# Editing a nanobody against a barstar domain protein

Target, a barstar (barnase inhibitor) domain-containing protein from Pseudonocardiaceae: MSAADEQVKAAAEAAFARGAYPHLVNSRPTVDKASTLTAFAEALSFPDYFGHNLDALYDCLTDLSWLPPGEHVLIWPGSDALRKAEPKTYLAIRSVLSDAQRALGPSGRSAGSWRLTVVLPDA

Starting nanobody (VHH): EVQLVESGGGLVQAGGSLRLFCAASGFTSRIIFGAWLRQAPGKRREWVALIFPNGSTLYADSVKDRFTISRDNAKNTVSLQMNSLKPEDTAIYFCARGDPHVPPLWGQGTQVTVSS

Predicted structure:
Amino acid sequence: MSAADEQVKAAAEAAFARGAYPHLVNSRPTVDKASTLTAFAEALSFPDYFGHNLDALYDCLTDLSWLPPGEHVLIWPGSDALRKAEPKTYLAIRSVLSDAQRALGPSGRSAGSWRLTVVLPDA
Amino acid sequence: EVQLVESGGGLVQAGGSLRLFCAASGFTSRIIFGAWLRQAPGKRREWVALIFPNGSTLYADSVKDRFTISRDNAKNTVSLQMNSLKPEDTAIYFCARGDPHVPPLWGQGTQVTVSS
């Protein structure tokens, strides 16, 4: 049994315990921008109008209105694959994730009934 | 009020099989996020199986290769196929589900008893 699998289970269990909604990025290997954006869209059920770029990613991540109100936990166990294959893309996506989490946080510009928490079991 | 109903529990001999079902009332199926948990007397509730909205699954090591979680969005159900049952699997099994616009819910539980 891999350490990453244990951390995914632990993150999902912790989310359930606090009434949050876990989402797993696991539909495909995240090895470039396109595959990673698609995997995120599938994990969080992005609307069909998702534009498949970083600005669209930020907009969807800070909206979340198609999902129930509450905390949504995005679990990305394959992030190291992107970091190794396309380190600049990895850093750009990490920045968007961090910015979205902050925007939805208590002091953020999009503060409200939705929260985003990102978990990287393989980091 | 939205409620989850577990069914399919019962008494079974070791080595046997059961299939549990979890049906929701009060909301329509959209994206199914589901889980099965169990609790034996005097023990903490433990995760058994999880199915994510994108179809990915995870299993507790103690049930891996013996249990299979699945869902049927058309029937708005989540199920758990339990094969090669052992006395250690005796517990109350709970379903947990989440749909858009409804918080995650827990069912009332269904008893599974595996006799040796």

The site spanned a target helix carrying Val8, Lys9, Ala12, Glu13 and Phe16, a short loop, and a strand running from Tyr21 to Leu24. Other loops and a second helix bordered it. At the start, binder Phe33, Ala35, Ala96 and Trp106 gathered around target Phe16, while the binder's CDR2 lay against the strand and the first helix.

All structures and changes in binding described here were computed, and none was measured. Each step edited the best nanobody so far, called the reference, and was compared with it. Residues are numbered sequentially along each chain, without an antibody numbering scheme.

## 1. Phe33Tyr/Ser56Thr

With Phe33Tyr/Ser56Thr, predicted binding was greatly reduced. In CDR1, Phe33 had rested against target Phe16 and Pro22, while Ser56 in CDR2 only grazed target Leu24 and Asn26. The variant could not be placed reliably. An added hydroxyl may have suited the nonpolar patch poorly, but either edit could have been responsible, and neither was kept.

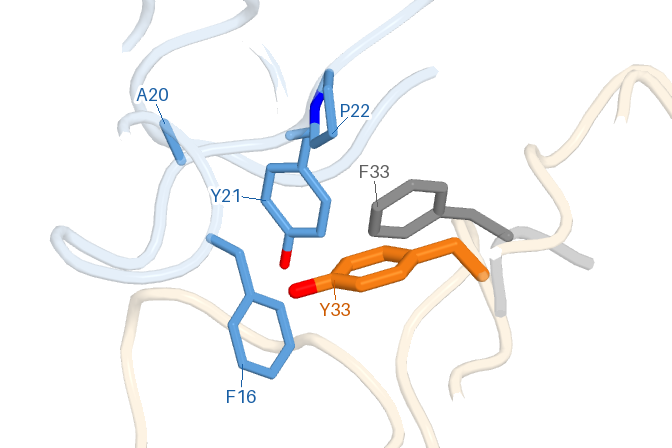
Phe33Tyr near target Phe16, Ala20, Tyr21 and Pro22, with the old side chain gray, the new one orange and target residues blue. Only one of the repeated predictions is pictured each time, with dashes for its possible hydrogen bonds; some don't hold up in repeat predictions, and the text doesn't count them.

## 2. Ser56Pro

Ser56Pro came out behind in the prediction and was dropped. Serine's light contact with target Leu24 and Asn26 gave way to an uncertain binding arrangement. Proline restricts the backbone and lacks an amide hydrogen, so it may have disturbed the shape of CDR2.

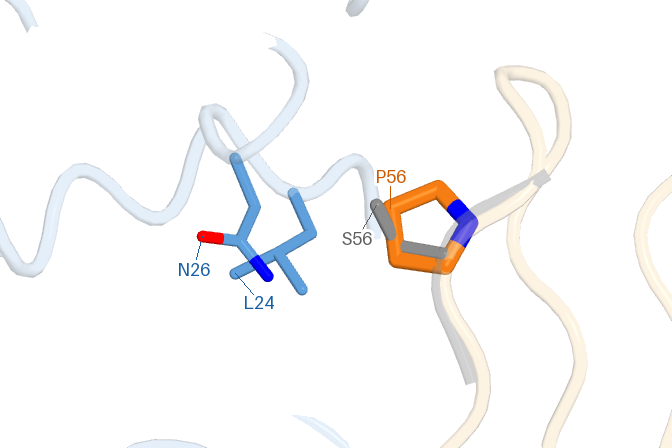
Ser56Pro beside target Leu24 and Asn26.

## 3. Asn54Arg

The predicted effect of Asn54Arg was strongly negative. Asn54 in CDR2 had hydrogen-bonded to the backbone of target Leu24, whereas the arginine variant had no dependable placement. A short amide probably matched that backbone partner better than a long, charged side chain. The starting design remained the reference.

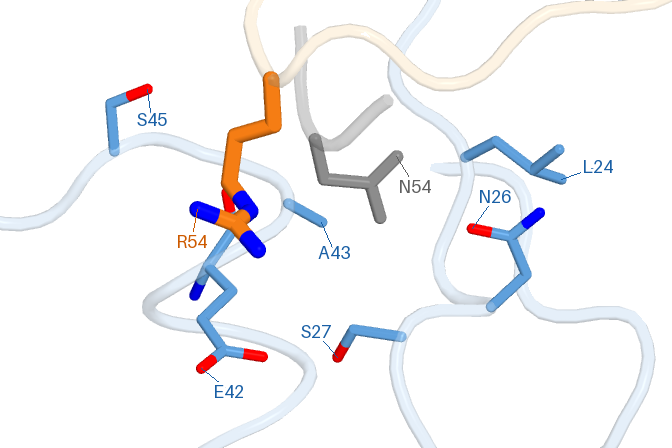
Asn54Arg with target Leu24, Asn26, Glu42 and Ala43.

## 4. Leu58Met/Pro103Gly

Leu58Met/Pro103Gly greatly improved predicted binding and became the reference. In CDR2, Leu58 had touched target Val8 and Lys9, and methionine met Asp5 and Val8. In CDR3, Pro103 had made no lasting contact, while glycine brushed target Gly19 and neighbouring Pro104 gained contact with target Phe16. A more flexible backbone may have let CDR3 settle onto the site, although this step could not separate the edits.

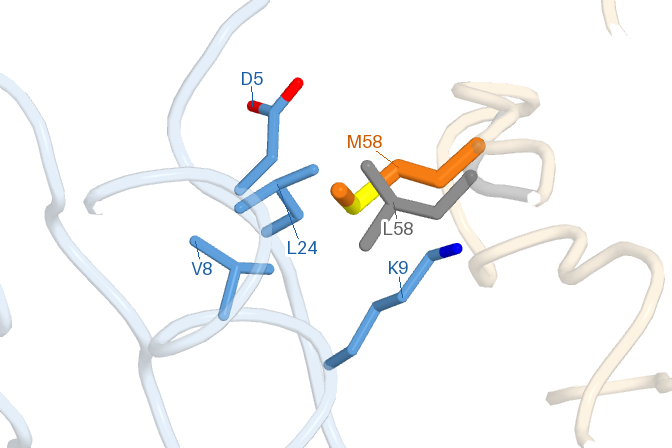
Leu58Met near target Asp5, Val8, Lys9 and Leu24.

## 5. Gly98Pro

The modelled interaction got stronger with Gly98Pro, which was carried forward. This CDR3 glycine had only skimmed target Phe16 and Tyr21. Proline fitted against both, and against Gly19 and Ala20 between them. Its ring plausibly added nonpolar surface and steadied the loop, outweighing the contacts that binder Ile32 and Pro100 lost with target Tyr21.

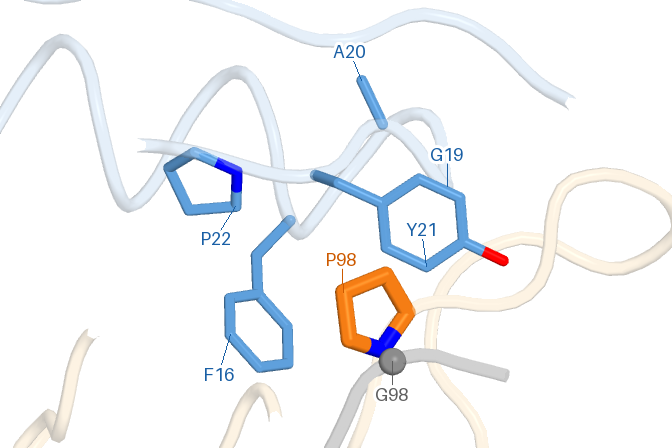
Gly98Pro with target Phe16, Gly19, Ala20 and Tyr21.

## 6. Pro98Glu

Pro98Glu reduced predicted binding, so proline stayed. Glutamate still reached target Phe16 and Tyr21 but left Gly19 and Ala20. Binder Pro104 also lost target Ala17, although Pro100 gained target Pro68. A flexible, charged side chain seemed a poorer match for this largely nonpolar turn.

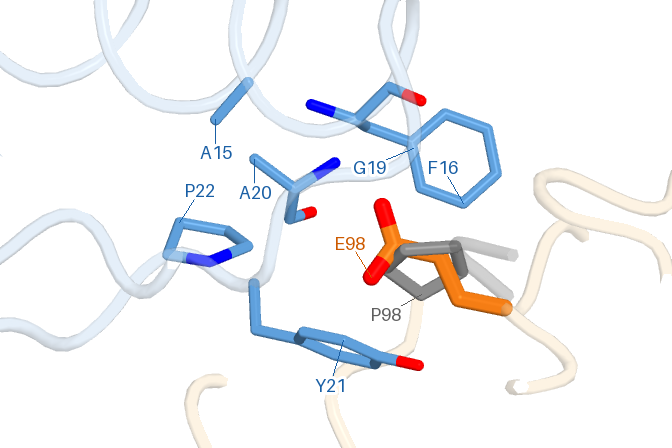
Pro98Glu with target Phe16, Gly19, Ala20 and Tyr21.

## 7. Pro104Thr

For Pro104Thr, the predicted effect was negative, and the edit was discarded. The CDR3 proline had leaned on target Ala17, while threonine hydrogen-bonded to the backbone of target Phe16. That bond, which would have to compete with water, apparently did not repay the loss of proline's fit or rigidity.

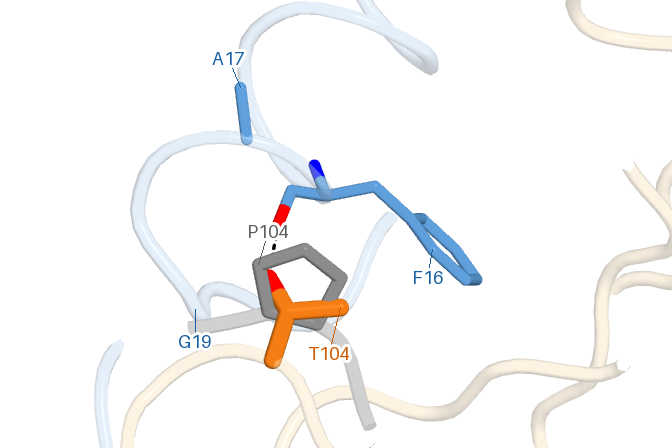
Pro104Thr beside target Phe16, Ala17 and Gly19.

## 8. Pro100Glu/Pro104Thr

Pro100Glu/Pro104Thr came out behind the reference in the prediction. At CDR3 position 100, glutamate turned faint contacts with target Pro69 and Gly70 into closer ones. Thr104 again bonded to the backbone of target Phe16, and now also lay against that residue. Glutamate did not rescue the threonine edit, its own effect remained unclear, and both prolines stayed.

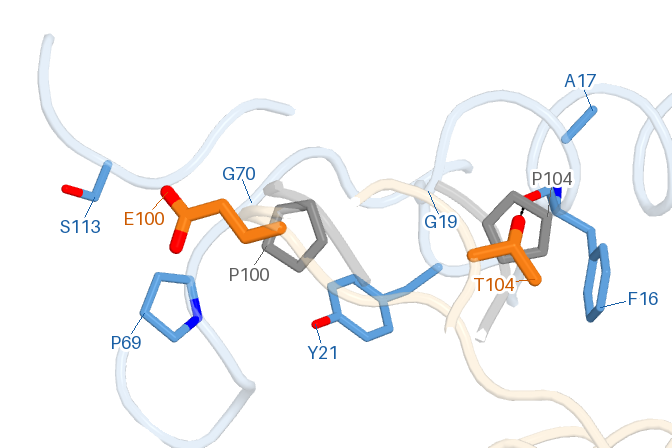
Pro100Glu/Pro104Thr near target Phe16, Ala17, Pro69 and Gly70.

## 9. Asp99Ala

Asp99Ala weakened the modelled interaction and was not kept. Aspartate and alanine both made only glancing contact with target Gly19, but the adjacent binder Pro98 lost its hold on that residue. Asp99 may therefore have helped by shaping CDR3.

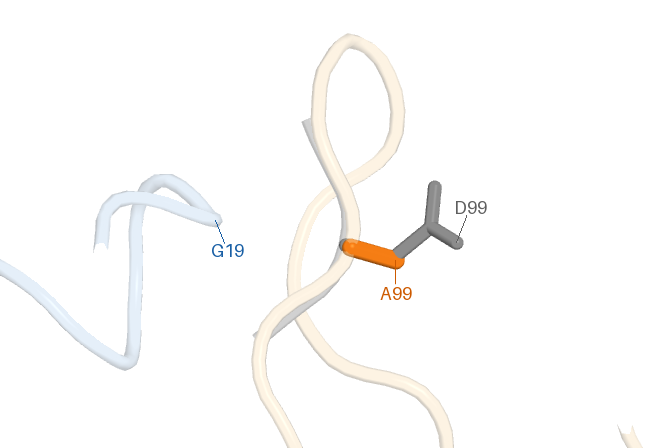
Asp99Ala beside target Gly19.

## 10. Phe52Pro/Tyr59Ala

Predicted binding fell sharply with Phe52Pro/Tyr59Ala, and both CDR2 edits were dropped. Phe52 had bridged target Ala12, Pro22, His23 and Leu24, whereas Tyr59 had scarcely reached target Met1. Neither replacement held a steady contact. The nanobody shifted, and its Asn54 traded hydrogen bonds with target Leu24 and Asn26 for one to the backbone of target Glu42. Losing the Phe52 ring was the likelier cause, though it was not isolated here.

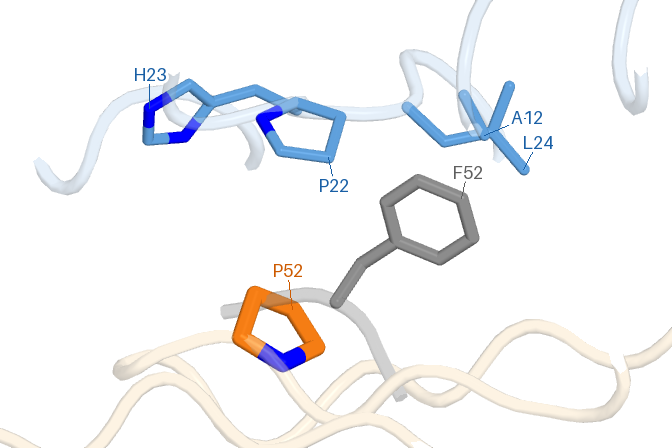
Phe52Pro with target Ala12, Pro22, His23 and Leu24.

## 11. Ala96Ile

Ala96Ile came out far behind in the prediction, so alanine stayed. At the base of CDR3, Ala96 had just reached target Phe16, and isoleucine pressed against it. The closer contact did not itself explain the loss, but a larger side chain may have crowded the space around the target's ring.

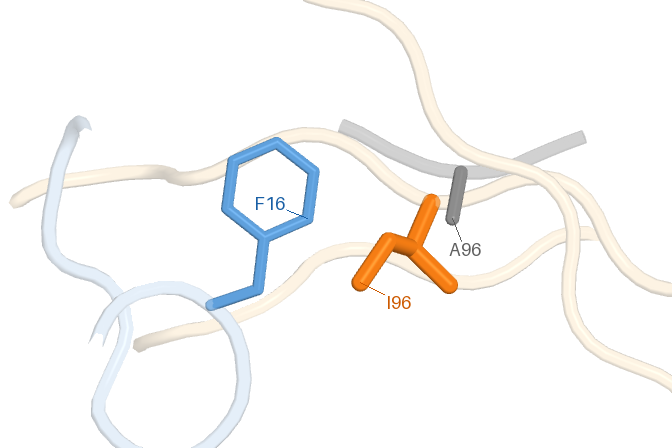
Ala96Ile beside target Phe16.

## 12. Phe52Lys

With Phe52Lys, the modelled interaction became much weaker, and the reference stood. Phenylalanine had joined target Ala12 on the helix to Pro22, His23 and Leu24 on the strand. The lysine variant found no trustworthy position on the target. This single edit suggested that the mostly nonpolar groove needed a broad, uncharged side chain.

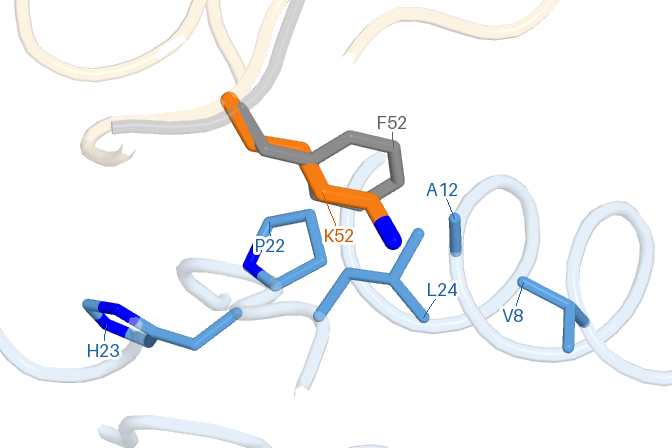
Phe52Lys, with the variant laid onto the earlier design's pose, near target Ala12, Pro22, His23 and Leu24.

## 13. Ala35Phe/Asp99Thr

Predicted binding was reduced by Ala35Phe/Asp99Thr, which was set aside. In CDR1, phenylalanine touched target Phe16 as alanine had, while Thr99 remained peripheral. Binder Leu37 gained contact with target Phe16, but Trp47 and Pro98 lost theirs, and Pro104 left target Ala17. The added bulk may have rearranged the pocket, although removing Asp99 had already been costly alone.

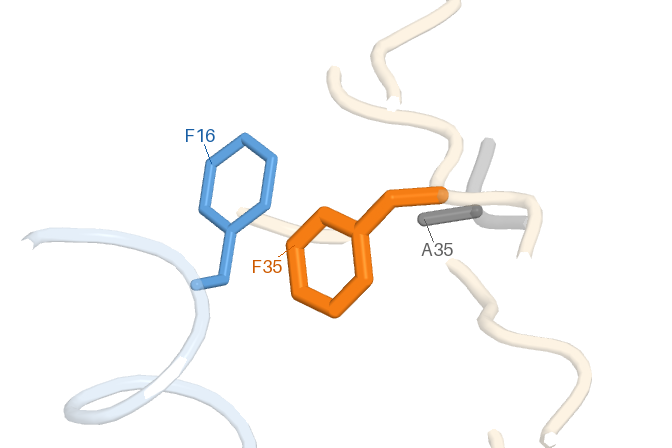
Ala35Phe beside target Phe16.

## 14. Phe33Lys

Phe33Lys had a large negative predicted effect and was discarded. In the reference, Phe33 nestled among target Tyr21, Pro22, His23 and Pro68. With lysine, the complex could not be modelled with confidence. This ring-rich patch probably favored a flat, nonpolar partner over a buried charge.

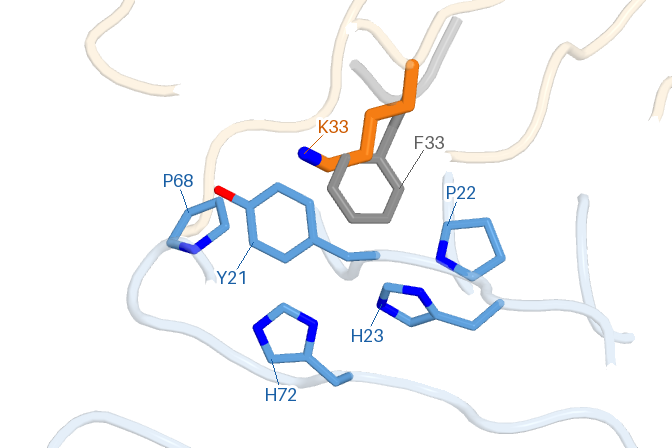
Phe33Lys with target Tyr21, Pro22, His23 and Pro68.

## 15. Phe33Thr/Asn54Phe

Phe33Thr/Asn54Phe left the modelled interaction far weaker, and neither edit was retained. Threonine touched target Phe16 and Pro22 but missed Tyr21, His23 and Pro68. Phe54 lay against target Glu42, without asparagine's hydrogen bonds to the target's Leu24 backbone and Asn26. Either the reduced aromatic contact or the lost bonds could have accounted for the decline.

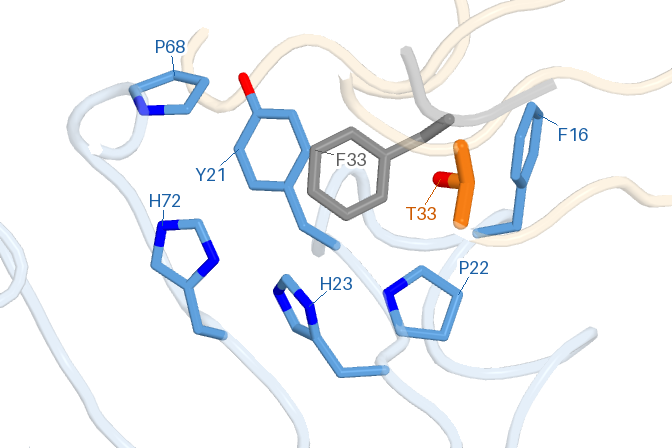
Phe33Thr with target Phe16, Tyr21, Pro22, His23 and Pro68.

## 16. Pro98Glu/Asp99Gly

In the prediction, Pro98Glu/Asp99Gly came out behind and was dropped. Glu98 met target Tyr21 and Pro68, giving up proline's contacts with Phe16, Gly19 and Ala20, while Gly99 made only faint contact. The nanobody moved, and its framework Trp47 left target Phe16, touched Lys9 and hydrogen-bonded to Glu13. A looser CDR3 may have stopped holding the earlier orientation.

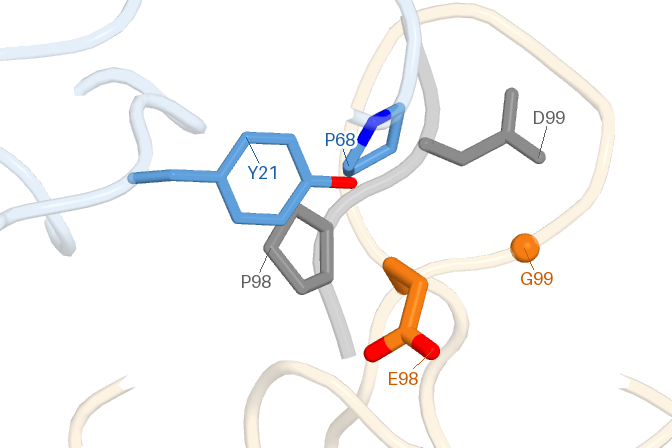
Pro98Glu/Asp99Gly near target Tyr21 and Pro68, with the old binder laid onto the new pose.

## 17. Met58Leu

Met58Leu improved predicted binding and gave a new reference. The restored leucine kept contact with target Val8 and Lys9 and released Asp5. Binder Asn54 and Ser56 lost hydrogen bonds to target Asn26 but settled against target Glu42 and Leu24, respectively. The more compact leucine may have seated CDR2 better. This also pointed to Pro103Gly as the source of the gain in step 4, though Pro98 had been added since.

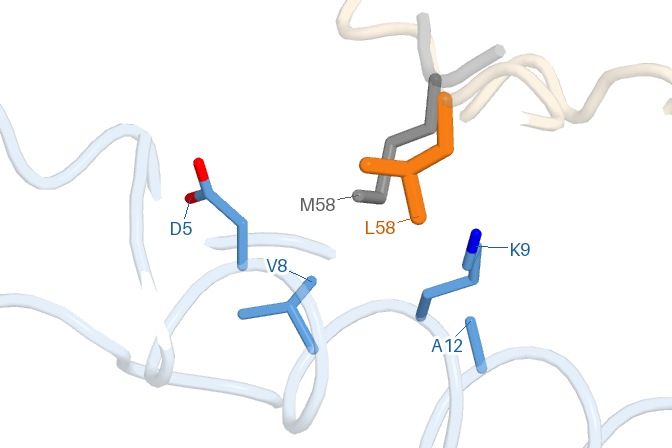
Met58Leu with target Asp5, Val8, Lys9 and Ala12.

## 18. Ala96Met

Ala96Met greatly reduced predicted binding and was not kept. Methionine made fuller contact with target Phe16 than alanine had. However, binder Phe33 exchanged target Tyr21 and His23 for Phe16, and binder Ser29 lost target Pro68. As with isoleucine, extra bulk probably disturbed the fit around the target's ring.

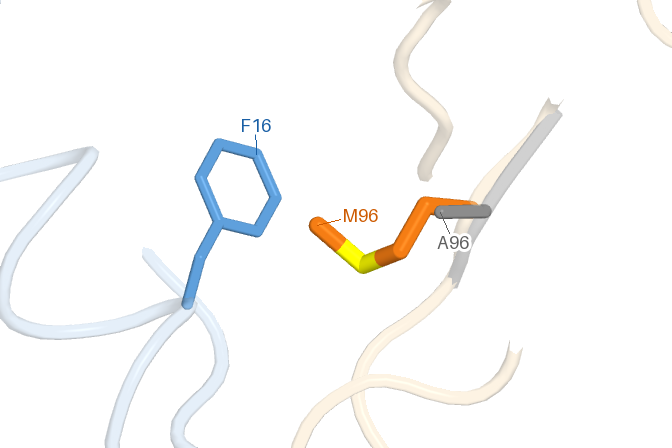
Ala96Met beside target Phe16.

## The final design

The best design came from step 17 and differed from the start only by Gly98Pro/Pro103Gly. Its predicted binding was greatly improved, and its interface was modelled with confidence.

Final nanobody: EVQLVESGGGLVQAGGSLRLFCAASGFTSRIIFGAWLRQAPGKRREWVALIFPNGSTLYADSVKDRFTISRDNAKNTVSLQMNSLKPEDTAIYFCARPDPHVGPLWGQGTQVTVSS

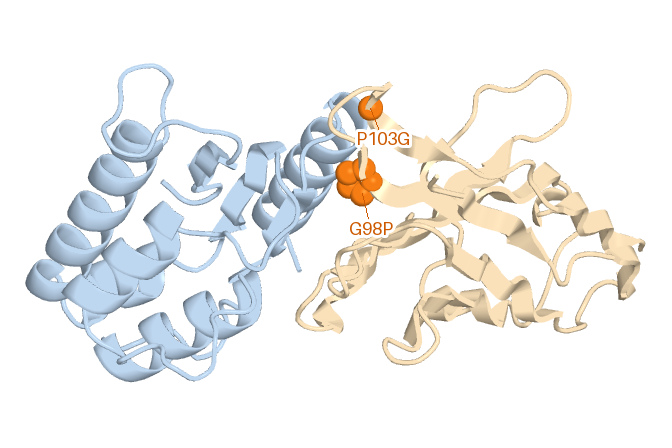
The final complex, with the target pale blue, the binder pale orange and side chains that differ from the start as orange spheres.

## What this target wants from a binder

The predictions favored a close, nonpolar enclosure for target Phe16, formed by binder Ala35, Trp47, Leu50, Pro98 and Pro104. Position 96 did best as a small alanine. Along the target strand, they favored aromatic rings at binder positions 33 and 52, with the short amide of Asn54 bonding to the backbone of target Leu24. Serine was preferred at 56, and leucine at 58 against target Val8 and Lys9.

In CDR3, the favored combination was proline at 98 and 104, aspartate at 99 and glycine at 103, probably reflecting loop shape as well as direct contact.

The predictions argued against lysine at 33 or 52, arginine at 54, proline at 56, glutamate at 98 and bulk at 96. A new contact or hydrogen bond was no guarantee of better predicted binding, especially when neighbouring residues lost their places.